Mutational analysis of a nanobody against a helix-turn-helix protein

The nanobody covers a largely helical surface of a helix-turn-helix domain-containing protein from Actinomycetes, where nonpolar side chains lie between acidic residues and a short, serine-containing loop. All complexes described here are computed models, and the binding outcomes are predictions drawn from them, not measurements.

Target: MTGKELHRVTDAMAVLSLSRSVIYEQLRSGRLRSVRVGRTRLIPASAIAEHIALLEREAADTDDYRAAS

Starting nanobody: QVQLQESGGGLVQAGGSLRLSCAASGTISEDSTMGWYRQAPGKEREFVAAIARNGFAVYADSVKGRFTISRDNAKNTVYLQMNSLKPEDTAVYYCAVKETDRGTAIARFYWGQGTQVTVSS

Backbone model:
Amino acid sequence: MTGKELHRVTDAMAVLSLSRSVIYEQLRSGRLRSVRVGRTRLIPASAIAEHIALLEREAADTDDYRAAS
Amino acid sequence: QVQLQESGGGLVQAGGSLRLSCAASGTISEDSTMGWYRQAPGKEREFVAAIARNGFAVYADSVKGRFTISRDNAKNTVYLQMNSLKPEDTAVYYCAVKETDRGTAIARFYWGQGTQVTVSS
């Protein structure tokens, strides 16, 4: 573990601005990584950063489409 | 439309510190996340840090422990305190506001013009 922090789903909901149900959809689809520590699902800080980058890339693609319209 | 204005960039020697500020004008949602990204010449823009309205922050591994993000919700302003700066921190730093549809994970990003940070050895 290279100093990475693990966060609760509620913390991820705040930073990602997503509802609980959408967070679990992102986890199920693999768009957001998680780990289990015992029975608890936790989300690495790196996974949150990767997900923000994914959303940024998708938003940039959508803006290109809208601009062409 | 959100407009973003960065300030605080400049030239600093390695080991030094800088504080970046970014004020957002216009309407910003209660669900907004504010953040900082950076882009060095010839490289892709990279995530640096983001902070939720409630103050919870996430950092890229490369800056954790050296950079601190904070926000003043009353002023719609985000700050980045950068300590122990290294030459590899040299980049244009962009302020961003991410507004996400909580129900769909579709996001809209608003970007500032960027502020240059140069760290000399």

Numbering is sequential along each chain, with no antibody scheme. Initially, binder CDR2 lies over target H7, D11, A14 and V15, CDR1 reaches target S17, and CDR3 spans target L16 to S19 and the helix bearing L55 and E56. Framework R45 and K64 form salt bridges with target E56 and E5, respectively. Each variant is built on, and compared with, the best design so far.

1. T33N+A107W is predicted to impair binding. Beforehand, binder T33 hydrogen-bonds to target S17 and the V15 backbone, while binder A107 rests against target L55. The variant cannot be placed reliably, so its contacts offer no explanation.

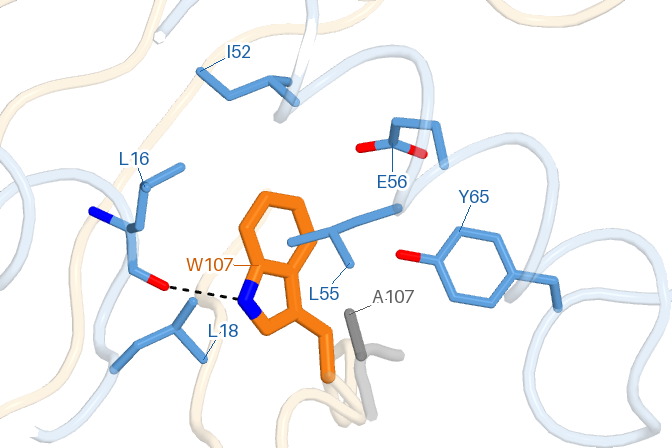
A107W is shown with target L16, L18, I52, L55, E56 and Y65, with the old side chain gray, the new one orange and the target blue. The close-ups each come from a single predicted structure, whose polar contacts are dashed; the text follows the consensus of the predictions, so the two can differ.

2. K98M+T104S gives a predicted gain and is carried forward. In CDR3, K98 hydrogen-bonds to the backbone of target L16, whereas M98 packs against that leucine. Binder position 104 only grazes the target before and after. Methionine plausibly suits this nonpolar spot better than a charged lysine, although the two mutations are not separated.

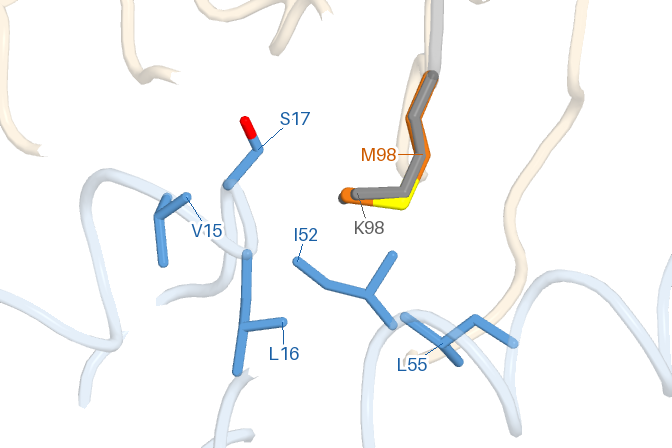
K98M is shown with target V15, L16, S17, I52 and L55.

3. T33I+A52K is less likely to bind, by the model. Isoleucine lacks the hydroxyl of binder T33, and the hydrogen bond to the target V15 backbone disappears. Binder K52 adds bonds to target S17 and the A14 backbone, but these apparently do not offset that loss or the cost of accommodating a long, charged side chain.

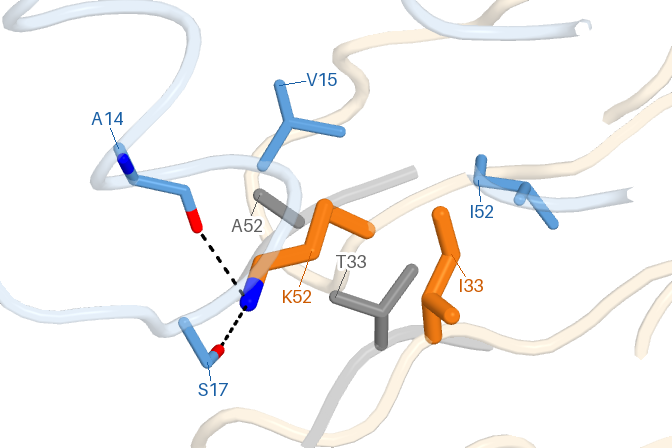
T33I+A52K is shown with target A14, V15, S17 and I52.

4. A52I+A105F produces a large predicted loss. Binder A52 normally sits against target A14 and V15, and binder A105 against target Q26. Larger side chains may crowd these sites, but there is no dependable model of the new complex to confirm it.

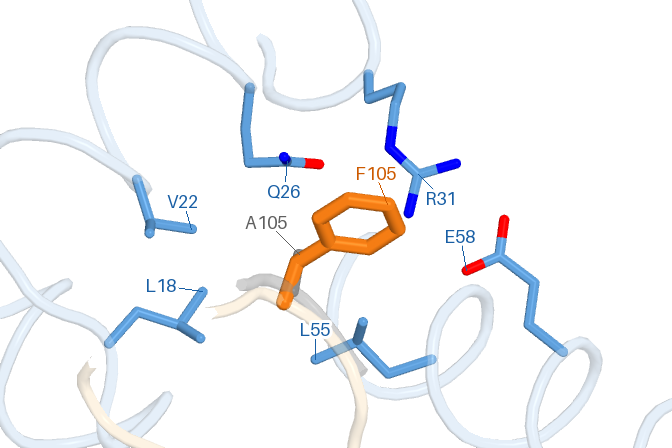
A105F is shown with target L18, V22, Q26, R31, L55 and E58.

5. F56H+T100S is predicted to improve binding and becomes the best design so far. In CDR2, H56 keeps the ring contacts with target H7, D11 and V15, gives up target I48 and adds a hydrogen bond to target H7. Binder S100 retains the bond to the target L16 backbone but leaves target L18. A polar ring may better match the histidine and aspartate beside it.

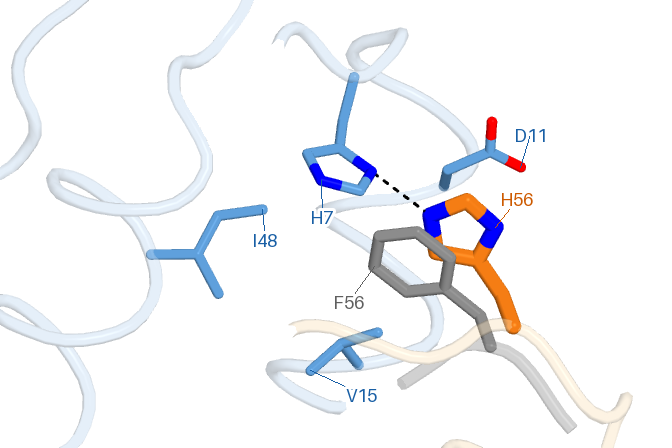
F56H is shown with target H7, D11, V15 and I48.

6. For T33N+A105F, the predicted effect is strongly negative. Binder N33 still bonds to the target V15 backbone but no longer to target S17, while binder F105 touches target V22 as well as Q26. These modest changes do not readily explain so large an effect.

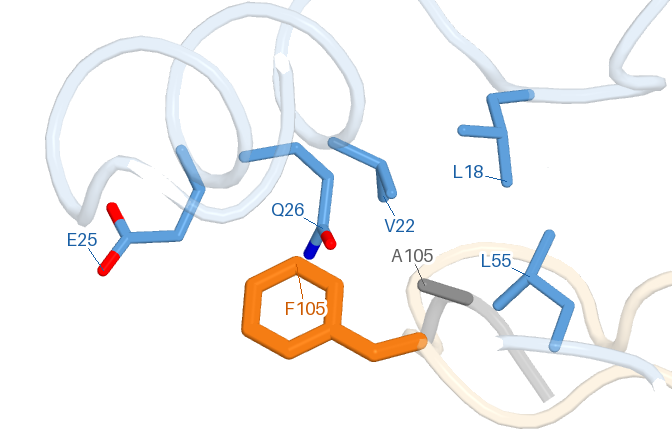
A105F is shown with target L18, V22, E25, Q26 and L55.

7. D31N+H56F is predicted to be deleterious. Binder position 31 bonds to target S17 through its backbone with either side chain. Restoring binder F56 recovers contact with target I48 but removes the hydrogen bond to target H7, which supports the inference that this bond matters in variant 5.

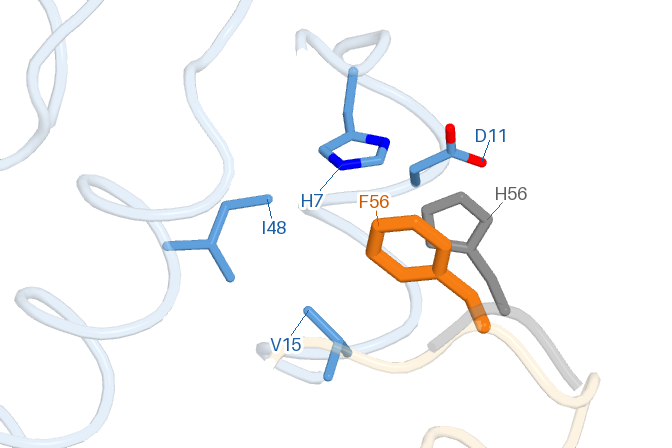
H56F is shown with target H7, D11, V15 and I48.

8. D31F+S100F gives a predicted loss. The backbone bond from binder position 31 again survives. Binder F100 spreads over target L16, S17, L18 and L55 but forfeits the serine's bond to the L16 backbone, suggesting that broader packing is no substitute for a small polar residue here.

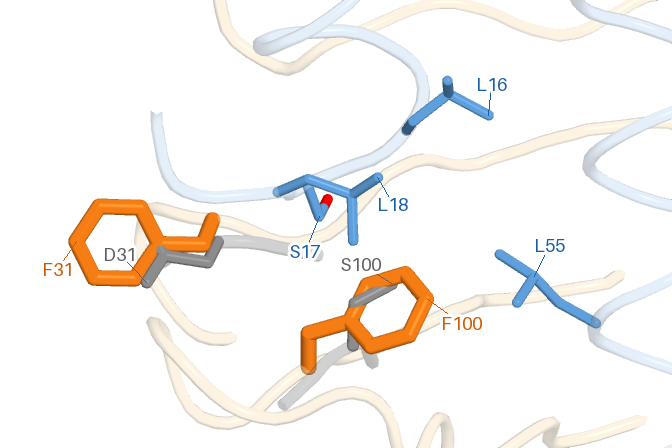
D31F+S100F is shown with target L16, S17, L18 and L55.

9. M98L+I106Y is much less likely to bind, by the model. Binder L98 still meets target L16, and binder position 106 makes no consistent contact in either form. However, binder S100 and R102 lose hydrogen bonds to target L16 and S19, respectively. Branched leucine may seat CDR3 differently from flexible methionine, though the tyrosine could also contribute.

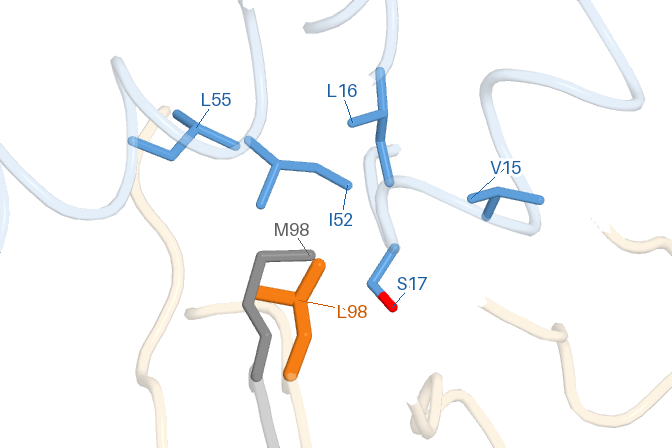
M98L is shown with target V15, L16, S17, I52 and L55.

10. R108G+F109A is predicted to impair binding severely. It removes a positive charge near target R66, but also the binder ring that covers target I52, L55 and E56. The variant's placement is uncertain, so it is only an inference that lost packing, or a looser CDR3, outweighs any relief of repulsion.

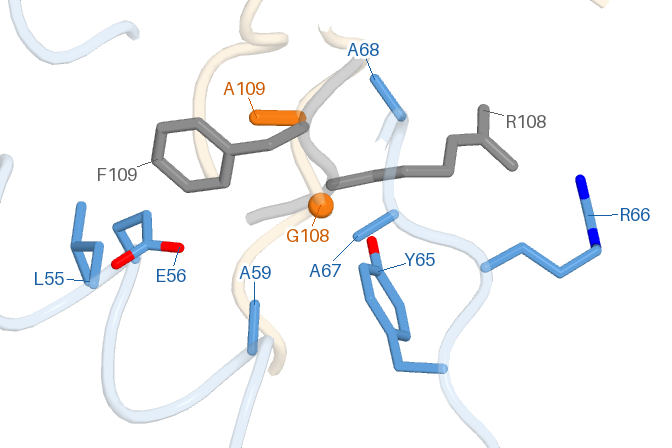
R108G+F109A, laid onto the earlier design's pose, is shown with target L55, E56, A59, Y65, R66, A67 and A68.

11. T33V+G103Y has a negative predicted effect. Binder V33 preserves threonine's shape and its packing against target V15, but loses the hydrogen bonds to target V15 and S17. Binder position 103 merely brushes target V22 either way, making the missing hydroxyl the likelier cause.

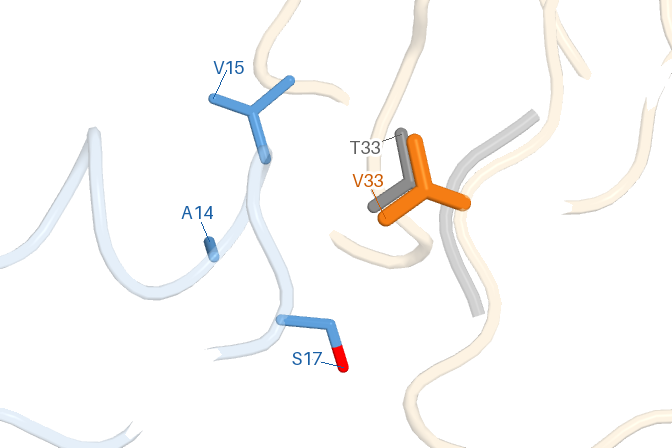
T33V is shown with target A14, V15 and S17.

12. M98L+F109I is predicted to be strongly deleterious. Binder I109 reaches target E56 but no longer I52 or L55. Binder L98 stays against target L16, while binder S100 loses its bond to that residue's backbone, as in variant 9. Either mutation could be responsible.

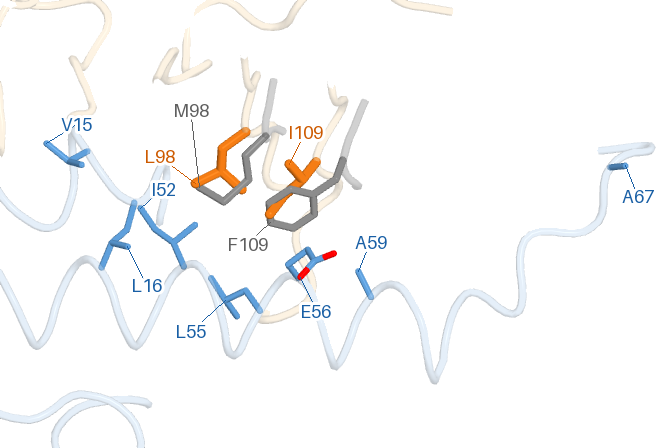
M98L+F109I is shown with target V15, L16, I52, L55, E56, A59 and A67.

13. R53W+S104G is predicted to be neutral and is not retained. Binder R53 has no stable contact, W53 only skims target A14, and binder position 104 remains peripheral. The bond from binder S100 to target L16 disappears here too, so its loss alone is unlikely to explain variants 8, 9 and 12.

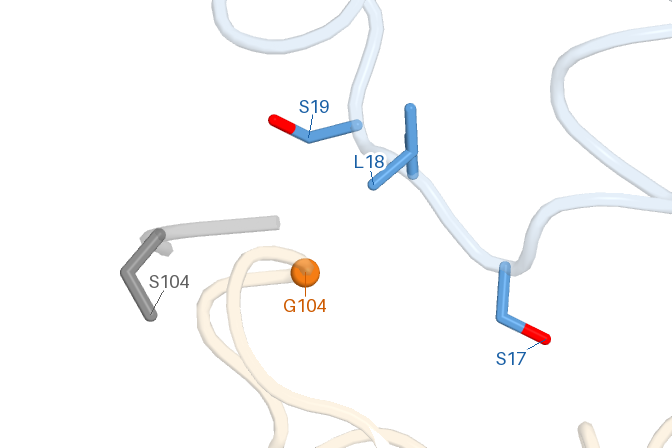
S104G is shown with target S17, L18 and S19, with the old binder laid onto the new pose.

14. A57P+G103N is predicted to be beneficial, and both mutations are kept. Binder position 57 only grazes target H7 before and after, and binder N103 adds a faint contact with target S19 to one with V22. Nearby, the backbone of binder Y59 gains a hydrogen bond to target E5, while binder H56 leaves target V15. Proline may stiffen CDR2 favorably, but the mutated residues' own contacts explain little.

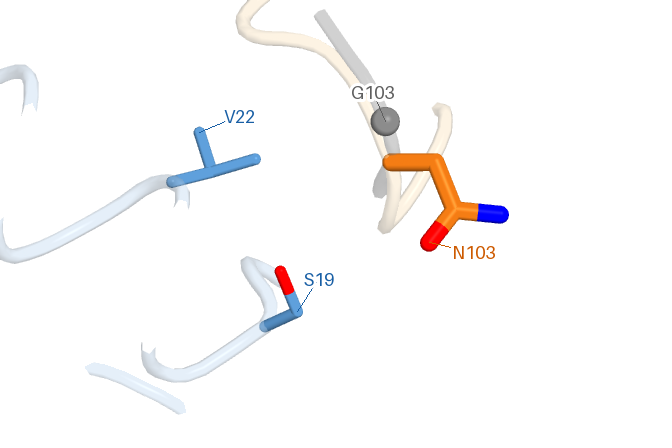
G103N is shown with target S19 and V22.

15. D31H+Y59R leaves predicted binding about the same and is not adopted. Both binder positions keep their backbone bonds, to target S17 and E5 respectively. Binder R59 adds a salt bridge to target E5 without evident benefit, perhaps because binder K64 already pairs with that glutamate.

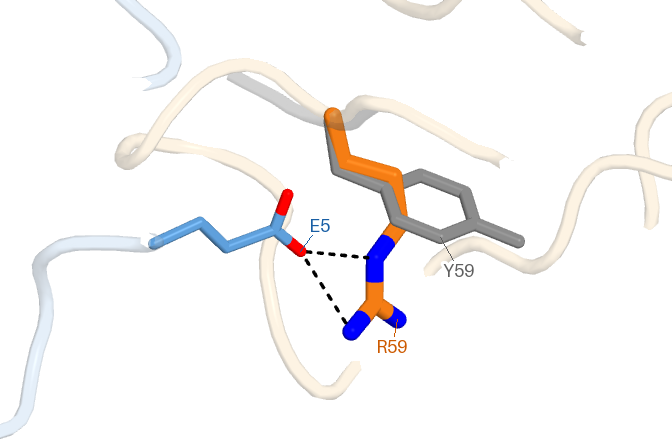
Y59R is shown with target E5.

16. D31S+T33V is predicted to impair binding. Binder S31 and S100 each gain a hydrogen bond to target S17, but binder V33 loses the bond to the target V15 backbone, and binder A107 parts from target L55. As in variant 11, the threonine hydroxyl appears hard to replace.

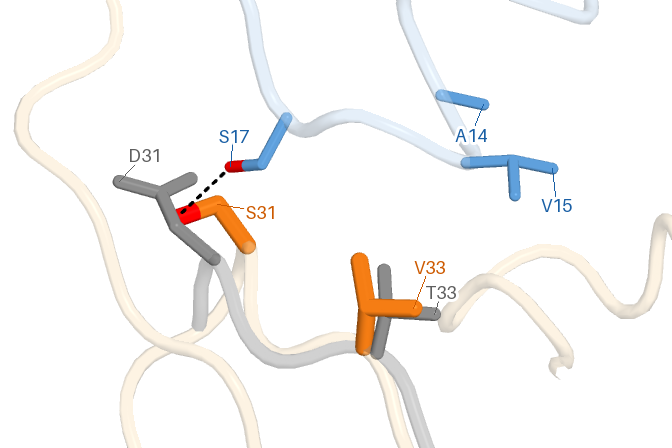
D31S+T33V is shown with target A14, V15 and S17.

17. A52W+F109L brings a large predicted loss. Beforehand, binder A52 fits against target A14 and V15, and binder F109 covers target I52, L55, E56 and A59. No reliable complex emerges, leaving crowding by tryptophan and reduced coverage by leucine as unconfirmed explanations.

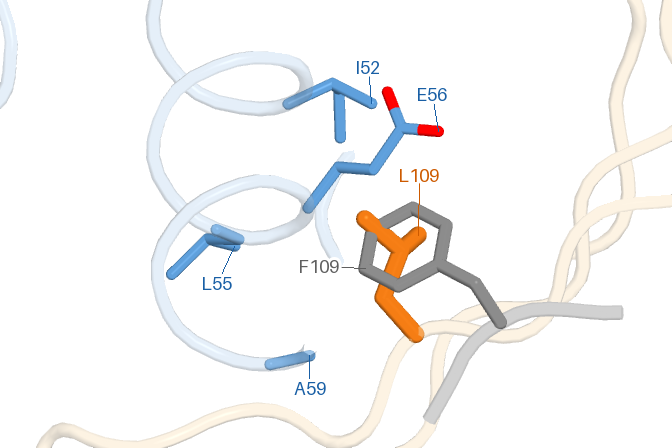
F109L is shown with target I52, L55, E56 and A59.

The best design overall is variant 14, which carries F56H+A57P+K98M+T100S+G103N+T104S. By the model, it is far more likely to bind than the starting nanobody, and its interface is predicted with confidence.

Final nanobody: QVQLQESGGGLVQAGGSLRLSCAASGTISEDSTMGWYRQAPGKEREFVAAIARNGHPVYADSVKGRFTISRDNAKNTVYLQMNSLKPEDTAVYYCAVMESDRNSAIARFYWGQGTQVTVSS

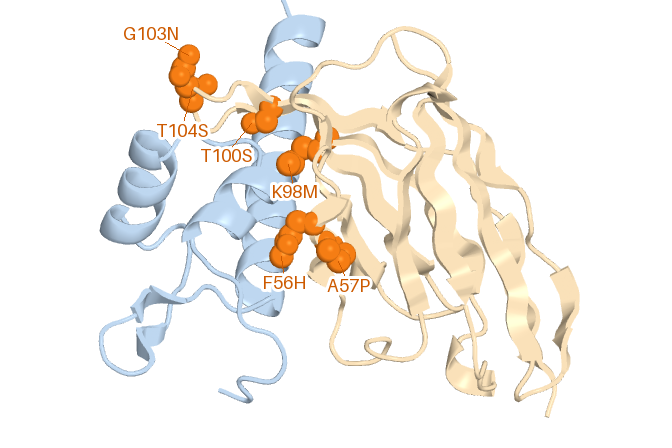
The final complex is shown with the target pale blue, the binder pale orange and the side chains that differ from the start as orange spheres.

The predictions favor a binder that meets target A14 to S17 with compact side chains: threonine at binder position 33 to bond to the target backbone, alanine at 52 and serine at 100. They also favor histidine at binder position 56 beside target H7 and D11, methionine at 98 against target L16 and I52, and phenylalanine at 109 across the target helix from I52 to A59. Binder R45 and K64 supply flanking salt bridges, while binder P57 and N103 are favored as a pair despite little direct contact.

Because mutations come in pairs, these individual preferences remain inferences. In the binder, the predictions argue against replacing T33, putting bulky residues at 52, 100 or 105, using leucine at 98, or shrinking F109. Additional contacts do not by themselves improve predicted binding.